The target is the error-prone repair protein UmuD from Dysgonomonas, possibly just one domain of it: MDKKKALTFFAVETSNEILLPFVGGVKAGFPSPAQDYIDSSIDLNKELIKHPSATFIAKVTGDSLKDAGLDIGDLVLVDKSEPFVHGKMAICFIDGEFTAKYLNLKEKDKGIIWLHSANNKYEPIKVTPENDFVIWGMIIEIIKKPPVMDF

The starting design is a 70-residue minibinder: DEEEDEKAANVMYDATFILKNAENGAPKEVIEKAKKAMLALANSKYKVAKSARTFLKFLEENGYDFLKLQ

Structure prediction before any mutation:
Amino acid sequence: MDKKKALTFFAVETSNEILLPFVGGVKAGFPSPAQDYIDSSIDLNKELIKHPSATFIAKVTGDSLKDAGLDIGDLVLVDKSEPFVHGKMAICFIDGEFTAKYLNLKEKDKGIIWLHSANNKYEPIKVTPENDFVIWGMIIEIIKKPPVMDF
Amino acid sequence: DEEEDEKAANVMYDATFILKNAENGAPKEVIEKAKKAMLALANSKYKVAKSARTFLKFLEENGYDFLKLQ
């Protein structure tokens, strides 16, 4: 089993509309079951995906992305056409490996990019021209899979 | 030259953004300038040449023929 592979990529399929029951909000002062609040529907593709032809789903399949707050079984939507924005999280390729990091672009004019984890336990990575580095795409959504508790 | 490698890296990063944005209607002249810059960097002696080649490889693997982009 290839546990070193951090991400598995999938294309998005958006040709069919899938409408799901949607609760837009809970009104204050109205006690009710959740079903009483279903007043519309939502298509998750339309809600979450701005650029379908440039958007991929990556499934977290390895544990090397824990420093980005990504656990095995999580899904991320990656939009390859989104602008690179200081402080936002991206899928990056660095020296043979894909990873997820926050972009620090403050020294970009000097050819330096800093990659920060979500966890201050890990030191930022300095990217210089000597690295083999590509910002592959911006993470626009993270879909967490709740853990199964072992009591 | 460290200063020249730093400038080349900045040029590559700007070109990367323009080329990824090409499907979103960027001006044709801007796209062509970015294509020429990325190809020149990929074939250069600058330290970022490797990154430029990796970027071009990723475009190809996604079925995107960079050389036929306008």

The site on UmuD combines hydrophobic strand residues, including Phe93, Phe98 and Phe133 to Trp136, with loops around Lys80 to Phe84, Lys108 to Gly111 and Pro129 to Asp132. The binder meets it mainly with its first and third helices. All structures and binding effects here come from computation, and none has been measured. Each design alters the template, meaning the best binder so far, and is compared with it.

The first design is p.Phe58Trp, in helix 3, where the phenylalanine rests on the target's Phe93, Phe98, Val134 and Trp136. It ranks lower. Of those partners, the tryptophan keeps only Trp136, suggesting that the larger ring cannot settle into the same hydrophobic patch.

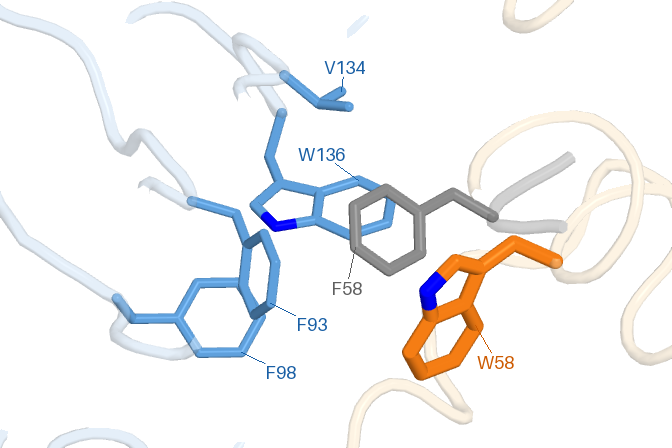
Binder p.Phe58Trp beside target Phe93, Phe98, Val134 and Trp136, with the old side chain gray, the new one orange and the target blue. Dashes in these pictures mark polar contacts in a single prediction; only those that persist from model to model count as bonds in the text.

In helix 1, p.Ala9Asp replaces a methyl group lying against the target's Gly111 and Pro129. This is predicted to be very harmful, and no reliable binding pose emerges. A carboxylate probably finds too little room and water in so close a fit.

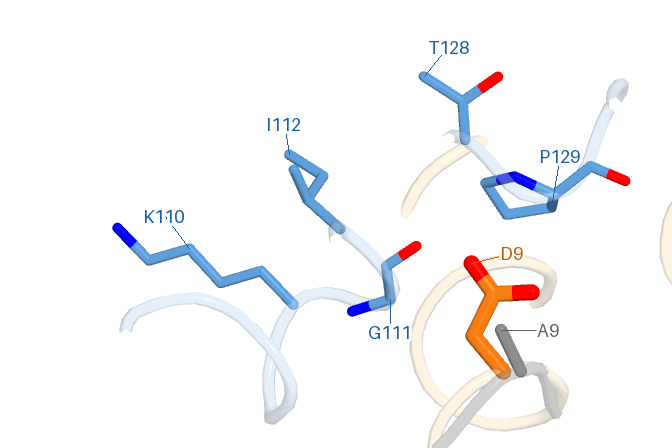
The p.Ala9Asp variant, overlaid on the earlier pose, near target Gly111 and Pro129.

Next, p.Ala9His/p.Ser51Leu changes the same alanine along with a helix 3 serine that hydrogen-bonds to the target backbone at Asn131 and Phe133. The pair ranks far lower, with the binder's placement uncertain. Both side chains grow and leucine has no hydroxyl, so either could be responsible.

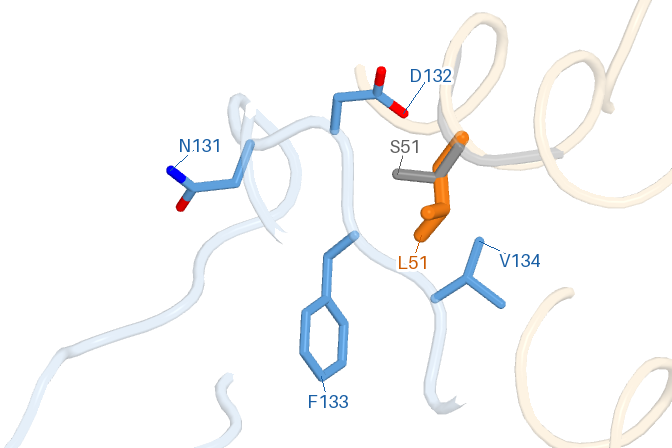
The p.Ser51Leu change, overlaid on the earlier pose, near target Asn131 to Val134.

With p.Met12Asn/p.Lys50Leu, the binder gives up a methionine that grazes the target's Phe133 and a lysine that lies against its Asp132. The predicted harm is large, and again there is no dependable pose. Losing a positive charge beside the aspartate may matter, as may asparagine's poor fit to a helix, but the two cannot be separated.

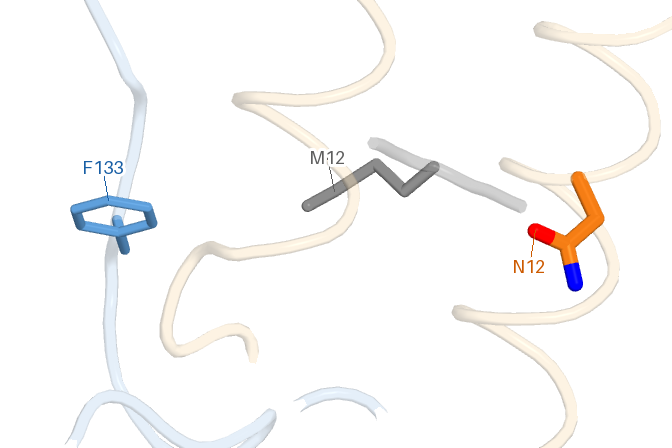
The p.Met12Asn change, overlaid on the earlier pose, near target Phe133.

The change p.Asn10Ser shortens a helix 1 residue that hydrogen-bonds to the target's Lys108 and touches its Asp109. It is predicted to be helpful and becomes the template. Serine stays against Asp109 and bonds to its backbone, while binder Asp5 reaches target Pro129. The shorter side chain may let the helix sit more comfortably against this loop.

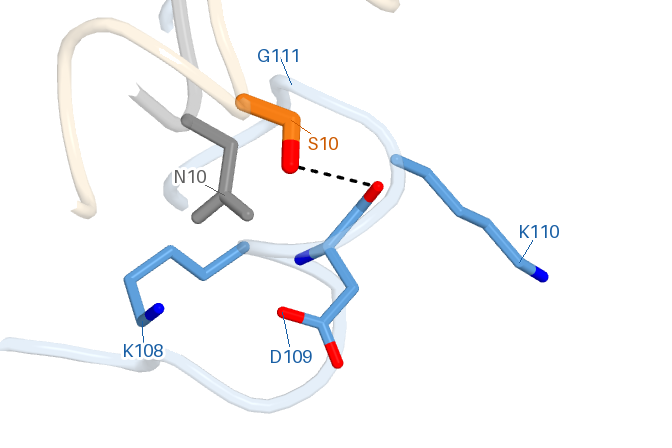
Binder p.Asn10Ser beside target Lys108 to Gly111.

In p.Phe17Tyr/p.Ser51Ala, one hydroxyl is added and another removed. Phe17 touches the target's Phe84, Leu105 and Lys108, and Ser51 holds its backbone bonds. The design ranks much lower. Tyr17 lies on target Pro83 and Phe84, and Ala51 merely touches target Asp132. The lost serine bonds are a plausible cause, though the shifted ring could contribute.

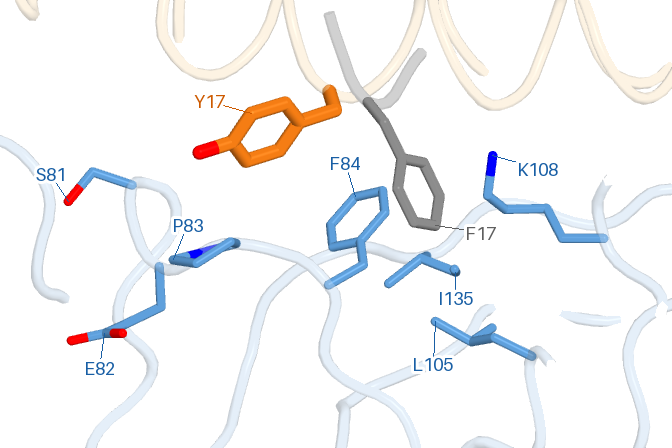
Binder p.Phe17Tyr among target Pro83, Phe84, Leu105 and Lys108.

On its own, p.Ser51Asp puts a carboxylate where the hydroxyl meets the backbone of target Asn131 and Phe133. It is predicted to be severely harmful, leaving no trustworthy pose. Aspartate is bigger, cannot normally donate a hydrogen bond and brings negative charge near target Asp132. This spot seems to need a small, neutral hydroxyl.

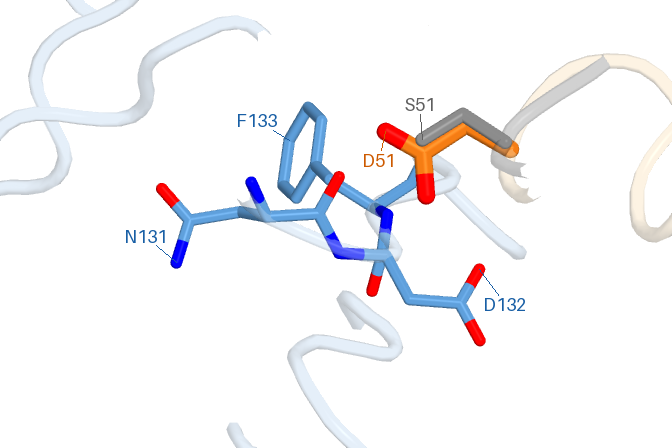
The p.Ser51Asp variant, overlaid on the earlier pose, near target Asn131, Asp132 and Phe133.

The next design, p.Tyr13Ala, removes a helix 1 ring nestled among the target's Lys108, Gly111, Ile113 and Phe133. Its rank falls steeply, and the binder cannot be placed with confidence. A methyl group presumably leaves most of that space empty.

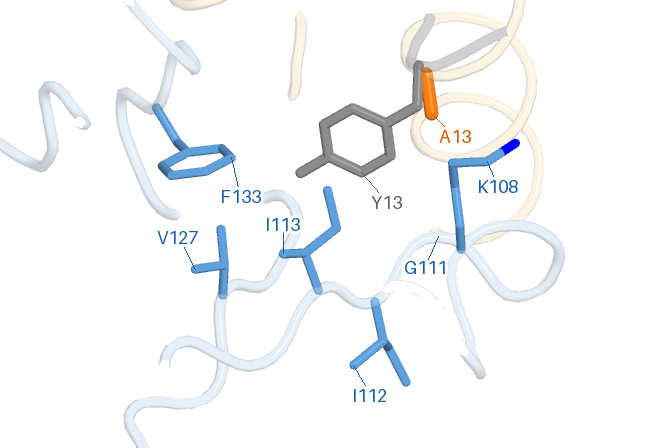
The p.Tyr13Ala variant, overlaid on the earlier pose, near target Lys108, Gly111, Ile113 and Phe133.

Early in helix 1, p.Glu6Gln/p.Ala9Val alters a glutamate that skims the target's Lys110, Gly111 and Pro129, and the alanine resting on Gly111. Together they rank far lower. Gln6 bonds to the backbone of Lys110 and Gly111, and Val9 touches Gly111 and Pro129, but binder Ser10 stops packing on target Asp109. The branched valine may wedge the helix away, although glutamine's part is unknown.

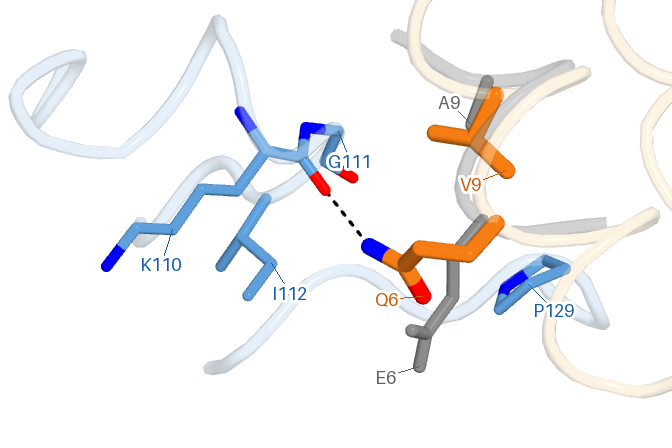
Binder p.Glu6Gln/p.Ala9Val beside target Lys110, Gly111 and Pro129.

The design p.Lys47Glu/p.Phe58Leu reverses the charge of a loop lysine salt-bridged to the target's Glu130 and swaps the ring on the Phe93 patch for an aliphatic chain. The prediction is strongly harmful. Leu58 keeps the phenylalanine's partners, whereas Glu47 now faces a like charge in Glu130. Repulsion is the likelier explanation, but leucine may also fill the patch less well.

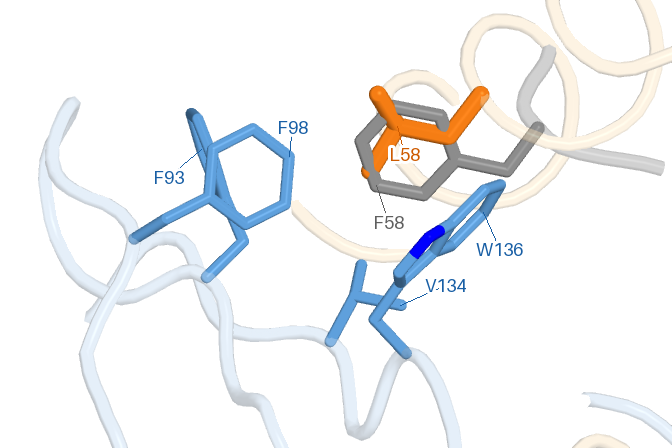
Binder p.Phe58Leu against target Phe93, Phe98, Val134 and Trp136.

With p.Tyr13Leu, a medium-sized hydrophobic side chain replaces the ring between target Lys108, Gly111, Ile113 and Phe133. This ranks much lower. Leucine keeps the other partners but misses Phe133. Taken with the alanine result, that suggests the position needs the reach and flat face of an aromatic ring.

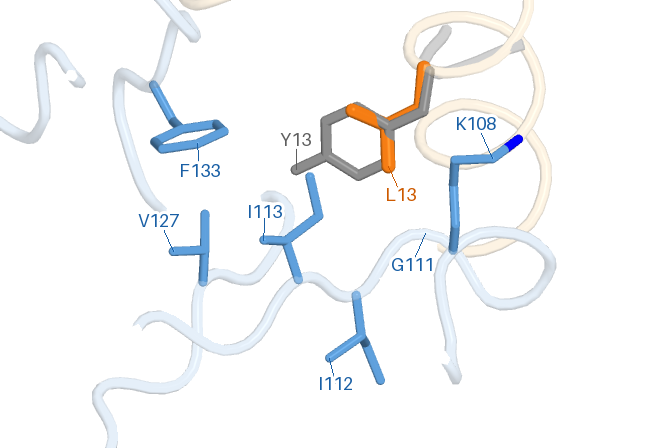
Binder p.Tyr13Leu among target Lys108, Gly111, Ile113 and Phe133.

In helix 3, p.Val48Asn makes a residue that leans on the target's Pro129 polar. It is predicted to be harmful. Asparagine still touches the proline, but an amide is probably a poorer match for that nonpolar ring. Binder Ser10 also loses its packing on target Asp109.

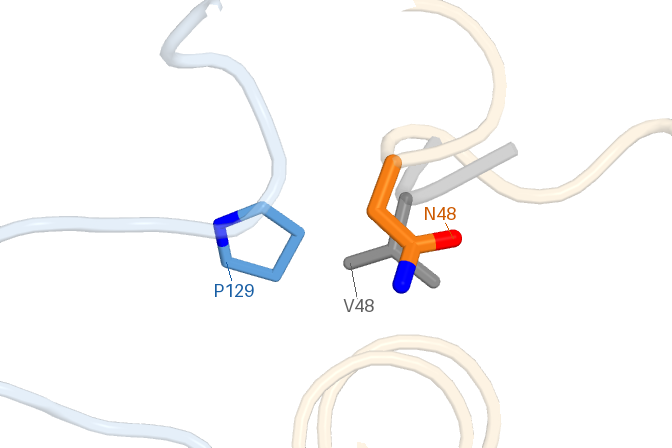
Binder p.Val48Asn beside target Pro129.

Late in helix 1 comes p.Lys20Trp/p.Asn21Trp. The lysine touches the target's Phe84 and bonds to the backbone of its Lys80, while the asparagine touches its Pro83. The pair ranks higher and is carried forward as the template. Trp20 lies against target Lys80 and Trp136 and bonds to the backbone of Ile135, and Trp21 rests on target Ser81. Binder Tyr13 gains a bond to the target's Gly111 backbone, while Ser10 loses its bond to Asp109. The broad rings probably cover more surface, though this design cannot divide the credit.

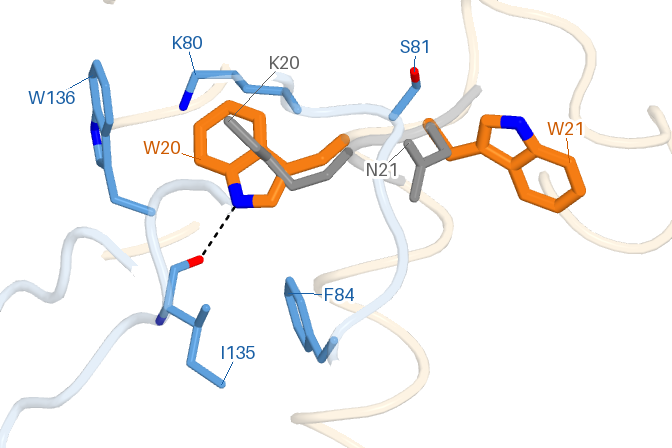
Binder p.Lys20Trp/p.Asn21Trp near target Lys80, Ser81, Phe84, Ile135 and Trp136, with the old binder overlaid on the new pose.

Then p.Glu6Asp/p.Trp20Val shortens both the glutamate, now against target Lys110, and the tryptophan beside target Lys80 and Trp136. The result ranks far lower. The binder shifts, Asp6 has no lasting partner, and Val20 ends up on the target's Phe9, Phe98 and Trp136. Losing the ring and its backbone bond may unseat the helix, but the aspartate could share the blame.

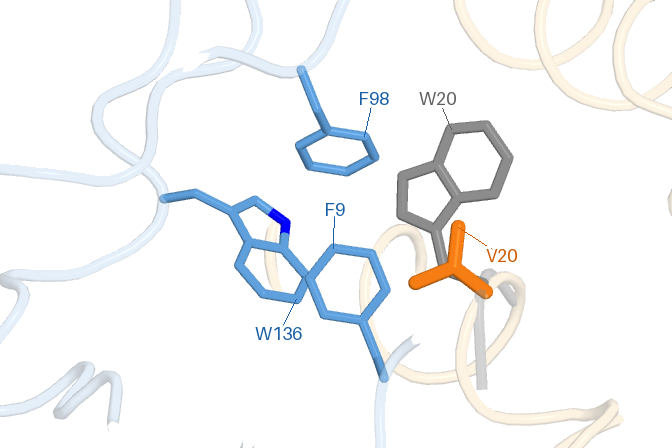
Binder p.Trp20Val near target Phe9, Phe98 and Trp136, with the old binder overlaid on the new pose.

The single change p.Trp20Met puts a flexible chain in place of the ring that meets target Lys80, Ile135 and Trp136. It is predicted to be very harmful. Methionine touches target Lys80 and Phe84 but loses Trp136 and the Ile135 bond. Hydrophobicity alone appears insufficient here.

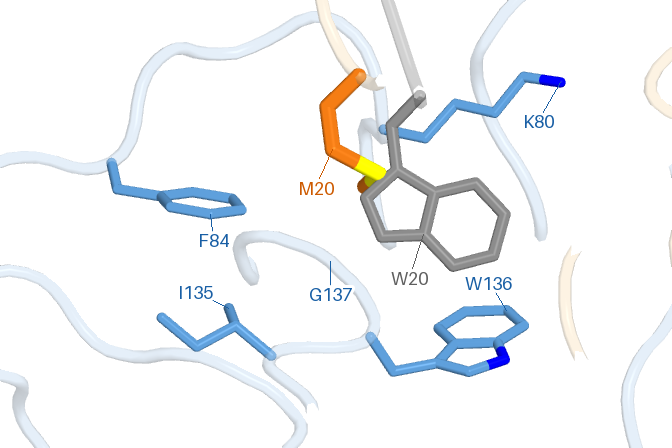
Binder p.Trp20Met near target Lys80, Phe84, Ile135 and Trp136.

In p.Asn24Gln/p.Phe58Ser, a loop asparagine bonded to the target's Ser53 grows longer, and the ring on the Phe93 patch gives way to a small polar group. This design ranks lower. Gln24 keeps the bond and adds contact with target Ala54 and Ser81, while Ser58 retains only Trp136. Uncovering the hydrophobic patch probably outweighs anything glutamine adds.

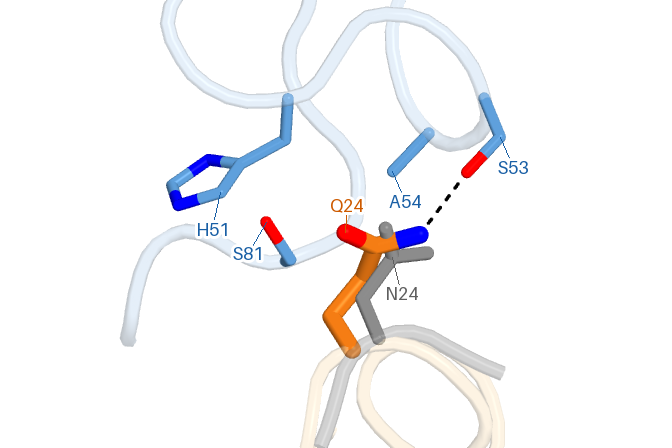
Binder p.Asn24Gln near target His51, Ser53, Ala54 and Ser81.

With p.Trp20Tyr, a different aromatic replaces the tryptophan that packs against target Lys80 and Trp136 and bonds to Ile135. The change is predicted to be harmless, ranking about level, and the template stays. Tyrosine touches target Lys80, Phe84 and Trp136 and bonds to the backbone of Ile135 and Trp136, although binder Trp21 and Asn24 lose their holds on target Ser81 and Ser53. Like tryptophan, it offers a ring with a hydrogen-bond donor, which likely explains why it succeeds where methionine falls short.

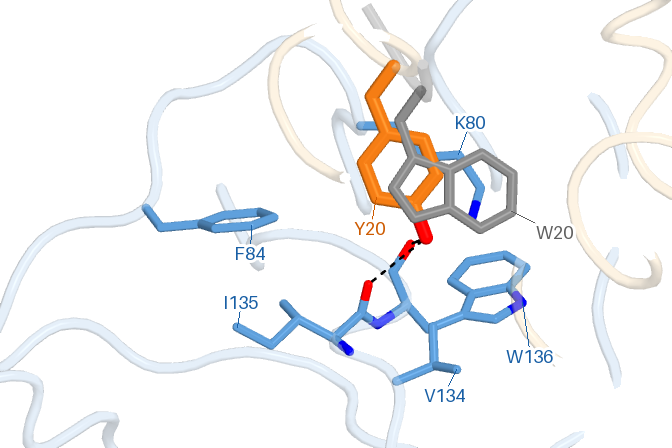
Binder p.Trp20Tyr near target Lys80, Phe84, Ile135 and Trp136.

The best design overall carries p.Asn10Ser/p.Lys20Trp/p.Asn21Trp and ranks far above the start, with a confidently predicted interface: DEEEDEKAASVMYDATFILWWAENGAPKEVIEKAKKAMLALANSKYKVAKSARTFLKFLEENGYDFLKLQ

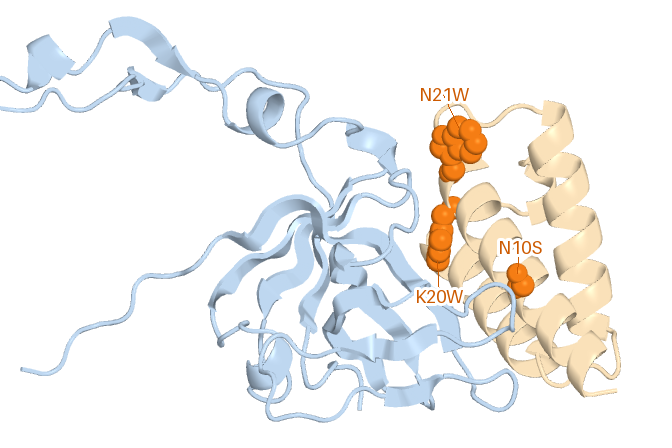
The final complex, with the target pale blue, the binder pale orange and side chains that differ from the start as orange spheres.

Against this target, the predictions favor well-fitted aromatic rings: binder Tyr13 reaching target Phe133, Phe58 covering the patch around target Phe93 and Phe98, and tryptophan or tyrosine at binder position 20, packing on target Trp136 and bonding to the nearby backbone. Small residues suit the close approaches, with Ala9 against target Gly111, Ser10 beside target Asp109, and Ser51 bonding to the target backbone at Asn131 and Phe133. Nonpolar Val48 suits target Pro129. Binder Phe17, Trp21 and the Lys47 salt bridge to target Glu130 look worth keeping, though none was changed alone.

The predictions argue against bulk or charge at binder positions 9 and 51, non-aromatic replacements at 13 and 20, an oversized ring at 58 and a polar amide at 48. Negative charge facing the target's acidic Glu130 and Asp132 loop is probably best avoided too.